Side-chain chemistry between an antibody and a bacterial HPt domain

How does an antibody grip a helical surface where acids, bases and greasy side chains lie side by side? A charge that attracts one residue may repel its neighbour, and any polar group that gets buried needs a partner to replace the water it loses. That is the problem posed by this site on a bacterial HPt domain-containing protein.

The target sequence: MSQEKIIVTIDKDLEDLIPGFLSNRNKEIALLQRAHAAGDFPTMQSIGHSLKGVGGGYGFDRMSELGAEIETAAKCRMIDHLKELIESYSDYLARVEIRYA

The starting antibody Fv: VH: DVQLQESGPSLVKPSQTLSLTCSVTGDSVTSTWRSWIRKFPGNRLEYMGYVDEEGGANYNPSLKSRISITRDTSKNQYYLDLNSVTTEDTATYYCANKDLDYWGQGTLVTVSA VL: DIVLTQSPATLSVTPGNSVSLSCRASQSVSFALHWYQQKSHESPRLLIKAASVRESGIPSRFSGSGSGTDFTLSINSVETEDFGMYFCQQSLRMPWTFGGGTKLEIK

The predicted pose of the binder on its target:
Amino acid sequence: MSQEKIIVTIDKDLEDLIPGFLSNRNKEIALLQRAHAAGDFPTMQSIGHSLKGVGGGYGFDRMSELGAEIETAAKCRMIDHLKELIESYSDYLARVEIRYA
Amino acid sequence: DVQLQESGPSLVKPSQTLSLTCSVTGDSVTSTWRSWIRKFPGNRLEYMGYVDEEGGANYNPSLKSRISITRDTSKNQYYLDLNSVTTEDTATYYCANKDLDYWGQGTLVTVSA
Amino acid sequence: DIVLTQSPATLSVTPGNSVSLSCRASQSVSFALHWYQQKSHESPRLLIKAASVRESGIPSRFSGSGSGTDFTLSINSVETEDFGMYFCQQSLRMPWTFGGGTKLEIK
């Protein structure tokens, strides 16, 4: 069972924005979990679309990929796949370690 | 329901700017990402980039210094500008939706002296 | 960039027979792989999305399978209207990329 960190290098000029950014991402996990339990595919699709865009903007490339997967799975109503993706996203955020350069 | 239609010149000279318009009907241009794709002779497709719901753009790194994708919400149109073209930019240009499920008919642009 | 390699480049088939077209990704694209058909002088037409989900209005003789790096488009009992180019496309990672295509032609 690996507890390995996922290193994300962020422009030092963005340091002040990162705590709020990550706080919002963690709030989105609860929203995704609730939407999944309710079968609310449009909500999961919308959150996935948003993650795809904002992840890239801050240099979180893996977040952007997870966003793309969540959006695609939601559009295609792949409920079991969405459960796995939401868990992967939660694990990703728990393991991210920020390094400023 | 949703229709996309490319328009613009069919012939552009080297070193000029290639400028194309995509007219959107049946949907707001701001409702989703609006993409440009091109197909070269020999059947190679290249995703060029998009403008998003907020007017921000994302470009294929291979084109970033030369490409601009913008929109005009009052005309319900979005645009491709590709600077400093060469004969290697000869292609059929398509506009498309985010999911690439709706495409325009395509417009052949030839770059030739 | 994620490279998508399609094989074979050309596939000759007698109508009524079945074929499979391959798309291989240079790194995992998960299930974010899509298939398009393009006939001469037409725009690409989405056939299969998310590796295996048929787009509305697409005949059931088309099906897709695979995940990760290896994907297959299958056409059961090819009809004369099916001849043309077939492309795969990944939407996992920007820039989105297309495969080089497979030409399906009459034998």
């Amino acid at each position: 069972m690996s507890q390995e960190k996922i290193i994300v290098t962020i422009d030092k000029d963005l340091e002040d924005l990162i705590p709020g950014f990550l706080s919002n991402r963690n709030k989105e996990i609860a929203l995704l979990q609730r939407a999944h339990a309710a079968g609310d595919f449009p909500t999961m699709q919308s959150i996935g679309h948003s993650l795809k865009g904002v992840g890239g903007g801050y240099g979180f490339d893996r977040m952007s990929e997870l966003g793309a997967e969540i959006e695609t799975a939601a559009k295609c109503r792949m409920i079991d796949h969405l459960k796995e993706l939401i868990e992967s996203y939660s694990d990703y955020l728990a393991r991210v370690e920020i390094r400023y350069a | 329901d949703v229709q996309l239609q490319e328009s613009g010149p069919s012939l552009v000279k080297p070193s000029q700017t290639l400028s194309l318009t995509c007219s959107v009907t049946g949907d707001s241009v701001t409702s989703t990402w609006r993409s440009w794709i091109r197909k070269f002779p020999g059947n190679r497709l290249e995703y060029m980039g998009y403008v998003d719901e907020e007017g921000g753009a994302n470009y294929n790194p291979s084109l970033k210094s030369r490409i601009s994708i913008t929109r005009d919400t009052s005309k319900n149109q979005y645009y491709l500008d590709l600077n400093s073209v060469t004969t290697e930019d000869t292609a059929t240009y398509y506009c498309a939706n985010k999911d690439l499920d709706y495409w325009g008919q395509g417009t052949l642009v030839t770059v030739s002296a | 960039d994620i490279v998508l390699t399609q094989s074979p480049a050309t596939l000759s088939v007698t109508p009524g027979n079945s074929v499979s077209l391959s798309c291989r990704a240079s790194q995992s694209v998960s299930f974010a792989l899509h298939w398009y058909q393009q006939k001469s002088h037409e725009s690409p037409r989405l056939l299969i999305k998310a590796a295996s989900v048929r787009e509305s209005g697409i005949p059931s003789r088309f099906s897709g399978s695979g995940s990760g790096t290896d994907f297959t488009l299958s056409i059961n009992s090819v009809e004369t209207e099916d001849f043309g180019m077939y492309f795969c496309q990944q939407s996992l990672r920007m820039p989105w990329t297309f495969g080089g295509g497979t030409k399906l032609e009459i034998k």

HC and LC mark the binder's heavy and light chains, each numbered sequentially and not by an antibody scheme. All the structures and outcomes here are computed predictions, and none comes from an experiment. Each step makes one swap in the baseline, the best design so far.

1. What does LC Val53→Met, in CDR-L2, do? It sharply reduces predicted binding. Valine rests against target Cys76, whereas with methionine the complex cannot be placed reliably. A flexible chain may be a poor substitute for a compact, branched one, but the contacts do not establish the cause.

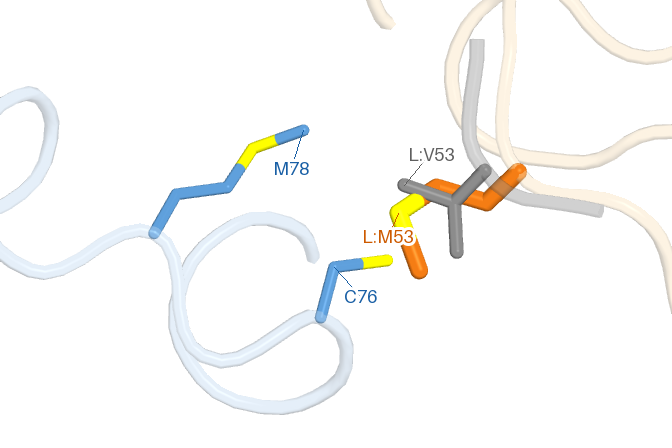
LC Val53→Met beside target Cys76 and Met78, with the old side chain gray, the new one orange and the target's residues blue. Dashes in these pictures mark polar contacts in a single prediction; the discussion ignores those that don't recur across predictions.

2. How about LC Met94→His, in CDR-L3? The predicted effect is strongly negative. Methionine has no lasting contact with the target, yet the variant has no dependable binding geometry. Direct contacts cannot explain this; perhaps methionine supports the shape of its loop.

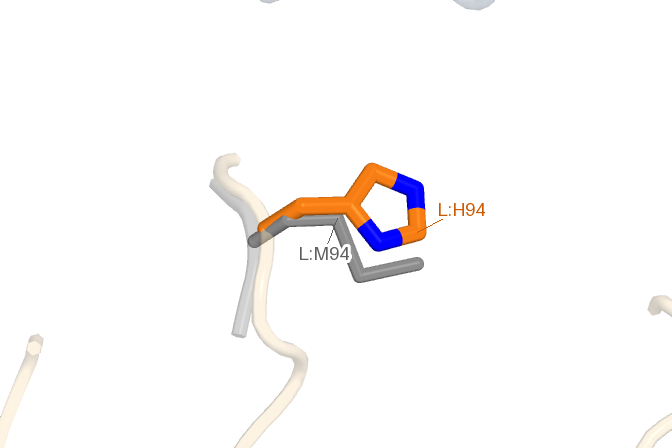
LC Met94→His, with no target residue near enough to draw.

3. What follows from LC Leu92→Pro, in the same loop? Predicted binding is greatly reduced. Leucine lies against target Glu65 and Glu69, whose side chains offer hydrocarbon stems as well as charged tips. Proline shortens that reach and constrains the backbone, and either could explain why no clear pose emerges.

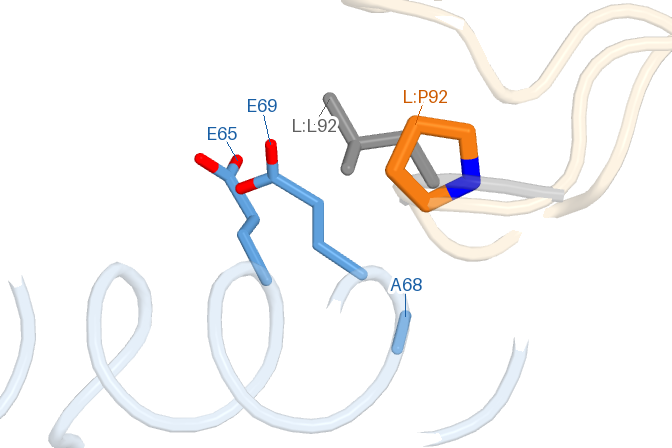
LC Leu92→Pro overlaid on the baseline pose, with target Glu65, Ala68 and Glu69.

4. What happens with HC Arg34→Trp, in CDR-H1? Predicted binding is greatly improved, and this becomes the baseline. Neither residue touches the target steadily, so the contacts leave the gain unexplained. One possibility is that an aromatic ring fits within the antibody better than a positive charge, steadying the nearby loops.

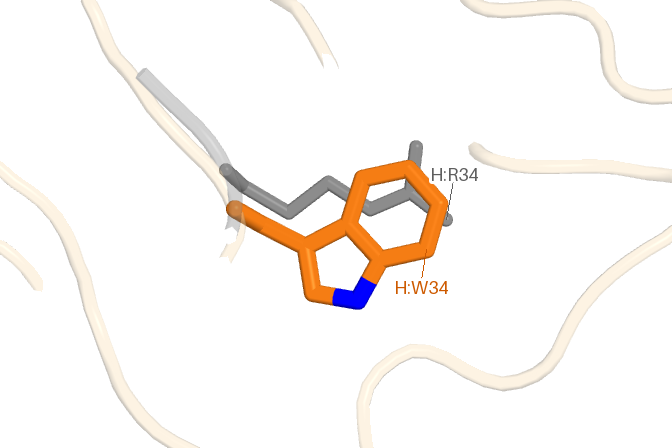
HC Arg34→Trp, with no target residue near enough to draw.

5. What comes of reversing a framework charge with LC Lys49→Glu? The predicted effect is positive, and the swap is carried forward. The old lysine touches target Cys76 but sits near another positive charge, target Lys75. Glutamate lies against both and forms a salt bridge with Lys75, so the gain probably comes from turning repulsion into attraction.

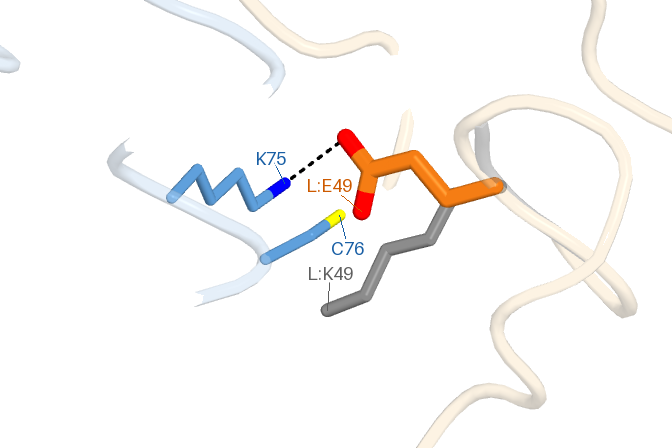
LC Lys49→Glu with target Lys75 and Cys76.

6. How does HC Asp101→Phe, in CDR-H3, fare? Predicted binding is reduced, so aspartate stays. It also forms a salt bridge with target Lys75, while phenylalanine finds no steady partner. LC Ala50 picks up a contact with target Met78, apparently too little to repay the lost charge pair.

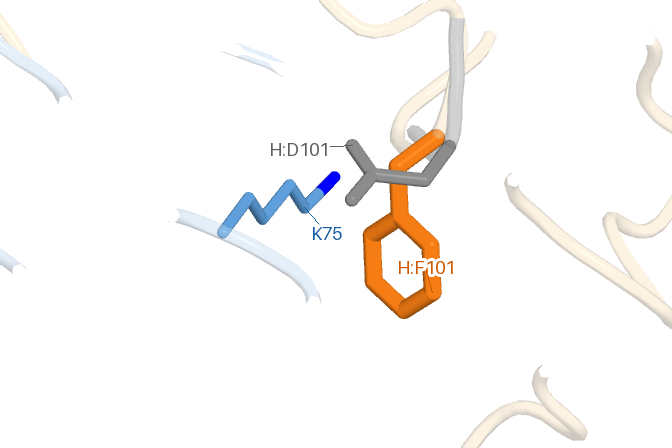
HC Asp101→Phe with target Lys75.

7. What does one added hydroxyl do in LC Phe31→Tyr, in CDR-L1? Its predicted effect is strongly negative. Phenylalanine nestles among target Glu69, Thr72, Ala73, Met78, His81 and Leu85; tyrosine keeps only Met78. The binder shifts, bringing HC Tyr50 into hydrogen bonds with the backbone of target Gly53 and Gly57. Meanwhile HC Glu53 loses its hydrogen bond to target His49, HC Lys98 its salt bridge to target Glu71, and HC Asp99 its packing against target Lys75. The patch around the ring seems unable to accommodate the hydroxyl.

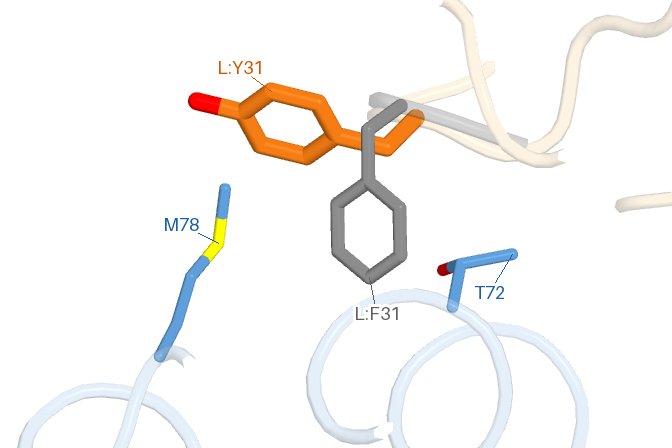
LC Phe31→Tyr with target Thr72 and Met78, the baseline binder overlaid on the variant's pose.

8. And LC Ser91→Tyr, in CDR-L3? Predicted binding is much reduced. Serine only grazes target Ala68 and Thr72, and the tyrosine variant has no convincing placement. A light contact need not mean spare room, and the large ring probably crowds the helix.

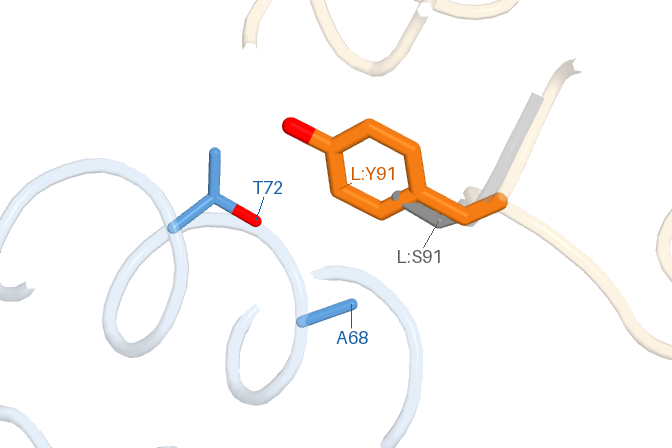
LC Ser91→Tyr overlaid on the baseline pose, with target Ala68 and Thr72.

9. Back in CDR-L2, what about LC Val53→Tyr? Predicted binding is essentially unchanged, and the baseline keeps valine. Tyrosine retains the contact with target Cys76 and also reaches Met78, without evident benefit. Since this large ring is tolerated, size alone is unlikely to explain the methionine result in step 1.

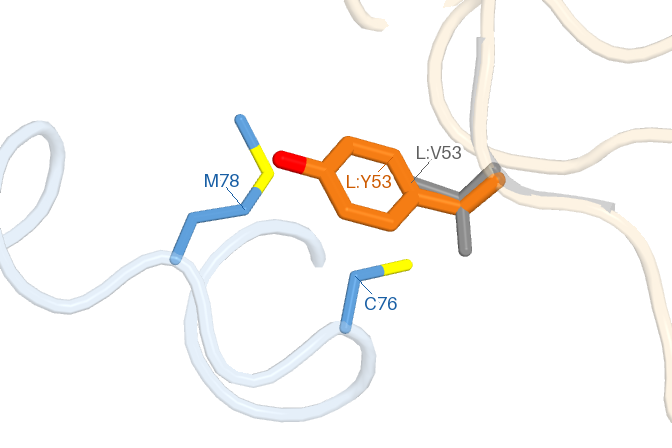
LC Val53→Tyr with target Cys76 and Met78.

10. What happens when one aromatic replaces another in HC Trp33→Tyr, in CDR-H1? The predicted effect is strongly negative. Tryptophan covers target His49, Lys52 and Gly53 and hydrogen-bonds to His49. Tyrosine still touches His49 and Gly53, but hydrogen-bonds to Lys52, and the binder moves. HC Tyr50 and HC Asn58 gain hydrogen bonds to the target backbone, but HC Glu53 loses its bond to target His49, HC Asp99 lets go of target Lys75, and LC Glu49 approaches the like charge of target Glu71. The broader tryptophan ring may hold the orientation that the other pairings need.

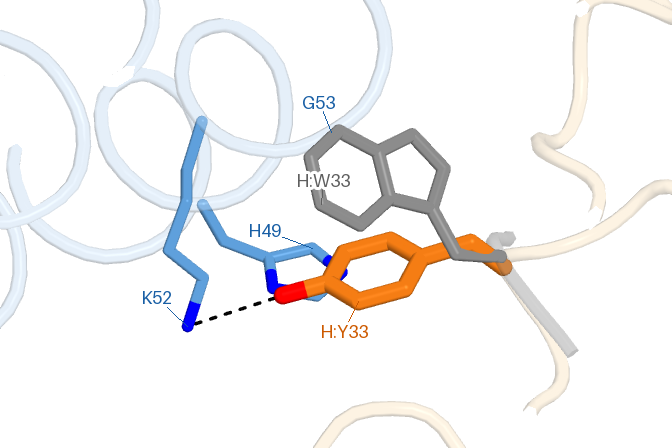
HC Trp33→Tyr with target His49, Lys52 and Gly53, the baseline binder overlaid on the variant's pose.

11. Where does LC Phe31→Arg lead? To greatly reduced predicted binding. Arginine could in principle pair with target Glu69, but no reliable complex appears. The phenylalanine's partners also include nonpolar target Ala73, Met78 and Leu85, and together with step 7 this suggests a preference for a ring without polar groups.

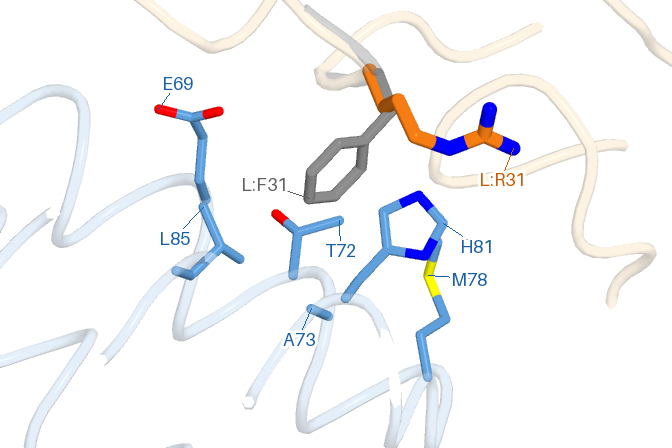
LC Phe31→Arg overlaid on the baseline pose, with target Glu69, Thr72, Ala73, Met78, His81 and Leu85.

12. What of LC Glu49→Trp, in the framework? Predicted binding is sharply reduced, and the pose becomes uncertain. Tryptophan cannot reproduce glutamate's salt bridge to target Lys75, and its bulk may fit badly against Lys75 and Cys76.

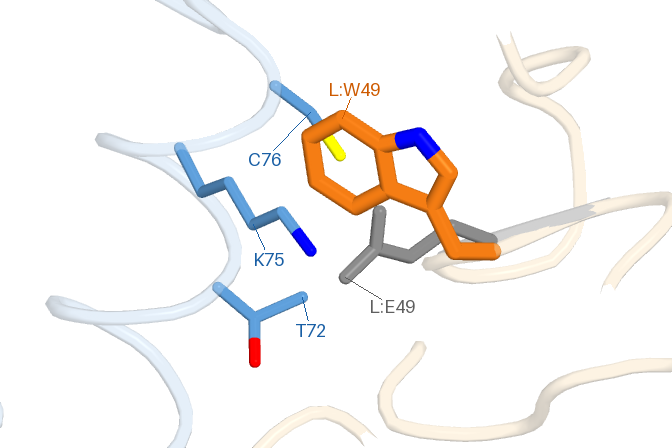
LC Glu49→Trp overlaid on the baseline pose, with target Thr72, Lys75 and Cys76.

13. What does removing a charge do in HC Asp99→Asn, in CDR-H3? Here the predicted effect is strongly negative. Aspartate lies against target Lys75 and forms a salt bridge with it, though it also sits near acidic target Glu71. Asparagine is similar in shape, yet yields no trustworthy pose. The attraction to Lys75 seems to outweigh any repulsion from Glu71.

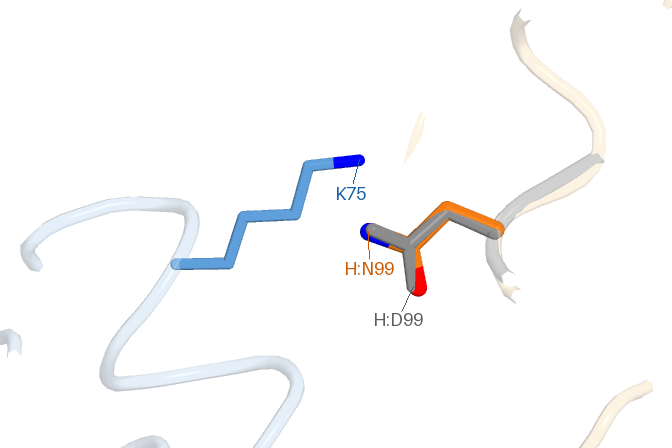
HC Asp99→Asn overlaid on the baseline pose, with target Lys75.

14. What does removing a charge do next door, in HC Lys98→Asn? Predicted binding is improved, and the swap joins the baseline. Lysine touches target His49 and Glu71, forming a salt bridge with the latter. Asparagine instead hydrogen-bonds to both target Lys52 and Glu71, while LC Ala50 gains contact with target Met78. An amide both donates and accepts hydrogen bonds, which plausibly suits a spot between opposite charges.

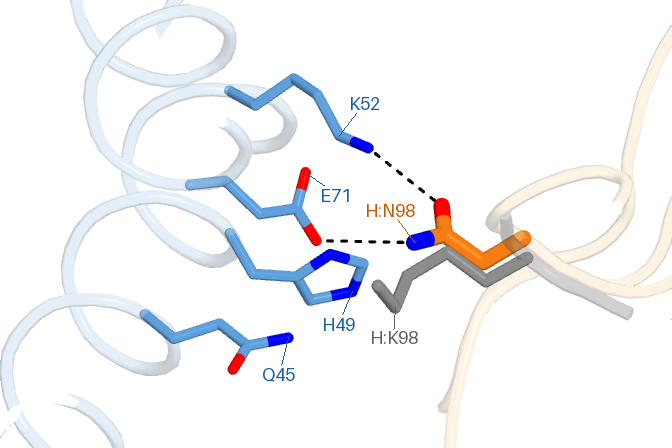
HC Lys98→Asn with target Gln45, His49, Lys52 and Glu71.

15. How does LC Leu92→Ala, in CDR-L3, turn out? Predicted binding is much reduced, with no settled pose. Alanine lacks proline's backbone constraint, so the simplest reading of both swaps is that leucine's packing against target Glu65 and Glu69 matters.

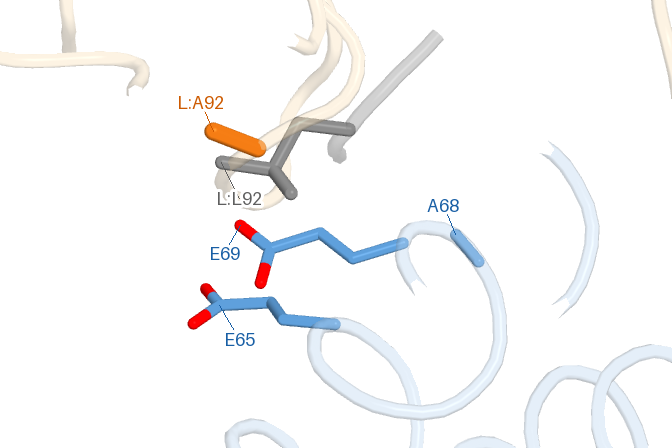
LC Leu92→Ala with target Glu65, Ala68 and Glu69.

16. What does an acid bring to CDR-H3 in HC Asn98→Glu? The predicted effect is negative, and asparagine stays. Glutamate forms a salt bridge with target Lys52 and a hydrogen bond to target His49, against which HC Glu53 now also packs. But asparagine's hydrogen bond to target Glu71 gives way to a close pair of negative charges. Either charge at this position appears to attract one neighbour and repel the other.

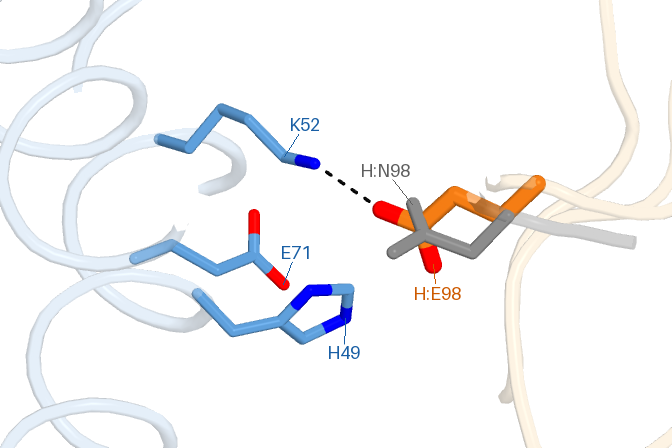
HC Asn98→Glu with target His49, Lys52 and Glu71.

The best design overall is the baseline from step 14, carrying HC Arg34→Trp, LC Lys49→Glu and HC Lys98→Asn. Its predicted binding is greatly improved over the start, and its interface is modelled with confidence.

Its sequence: VH: DVQLQESGPSLVKPSQTLSLTCSVTGDSVTSTWWSWIRKFPGNRLEYMGYVDEEGGANYNPSLKSRISITRDTSKNQYYLDLNSVTTEDTATYYCANNDLDYWGQGTLVTVSA VL: DIVLTQSPATLSVTPGNSVSLSCRASQSVSFALHWYQQKSHESPRLLIEAASVRESGIPSRFSGSGSGTDFTLSINSVETEDFGMYFCQQSLRMPWTFGGGTKLEIK

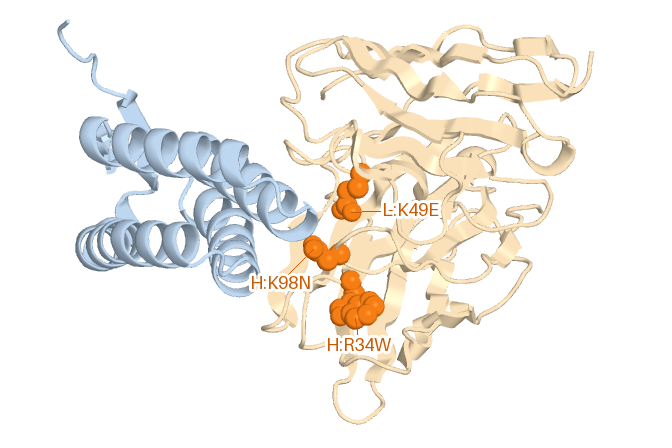
The whole final complex, with the target pale blue, the binder pale orange and the side chains that differ from the start as orange spheres.

So what does this target want from a binder? For packing, the predictions favor phenylalanine at LC 31 in the patch around target Ala73, Met78 and Leu85, tryptophan at HC 33 over target His49, Lys52 and Gly53, and leucine at LC 92 against target Glu65 and Glu69. For polar contacts, they favor acids at HC 99, HC 101 and LC 49 around target Lys75, and a neutral amide at HC 98 between target Lys52 and Glu71. Away from direct contact, they prefer tryptophan at HC 34 and methionine at LC 94.

The predictions argue against polar groups at LC 31, a smaller ring at HC 33, a shorter side chain at LC 92, a bulky ring at LC 91, either charge at HC 98, and the loss of any acid paired with target Lys75. At LC 53 they accept valine or tyrosine but disfavor methionine.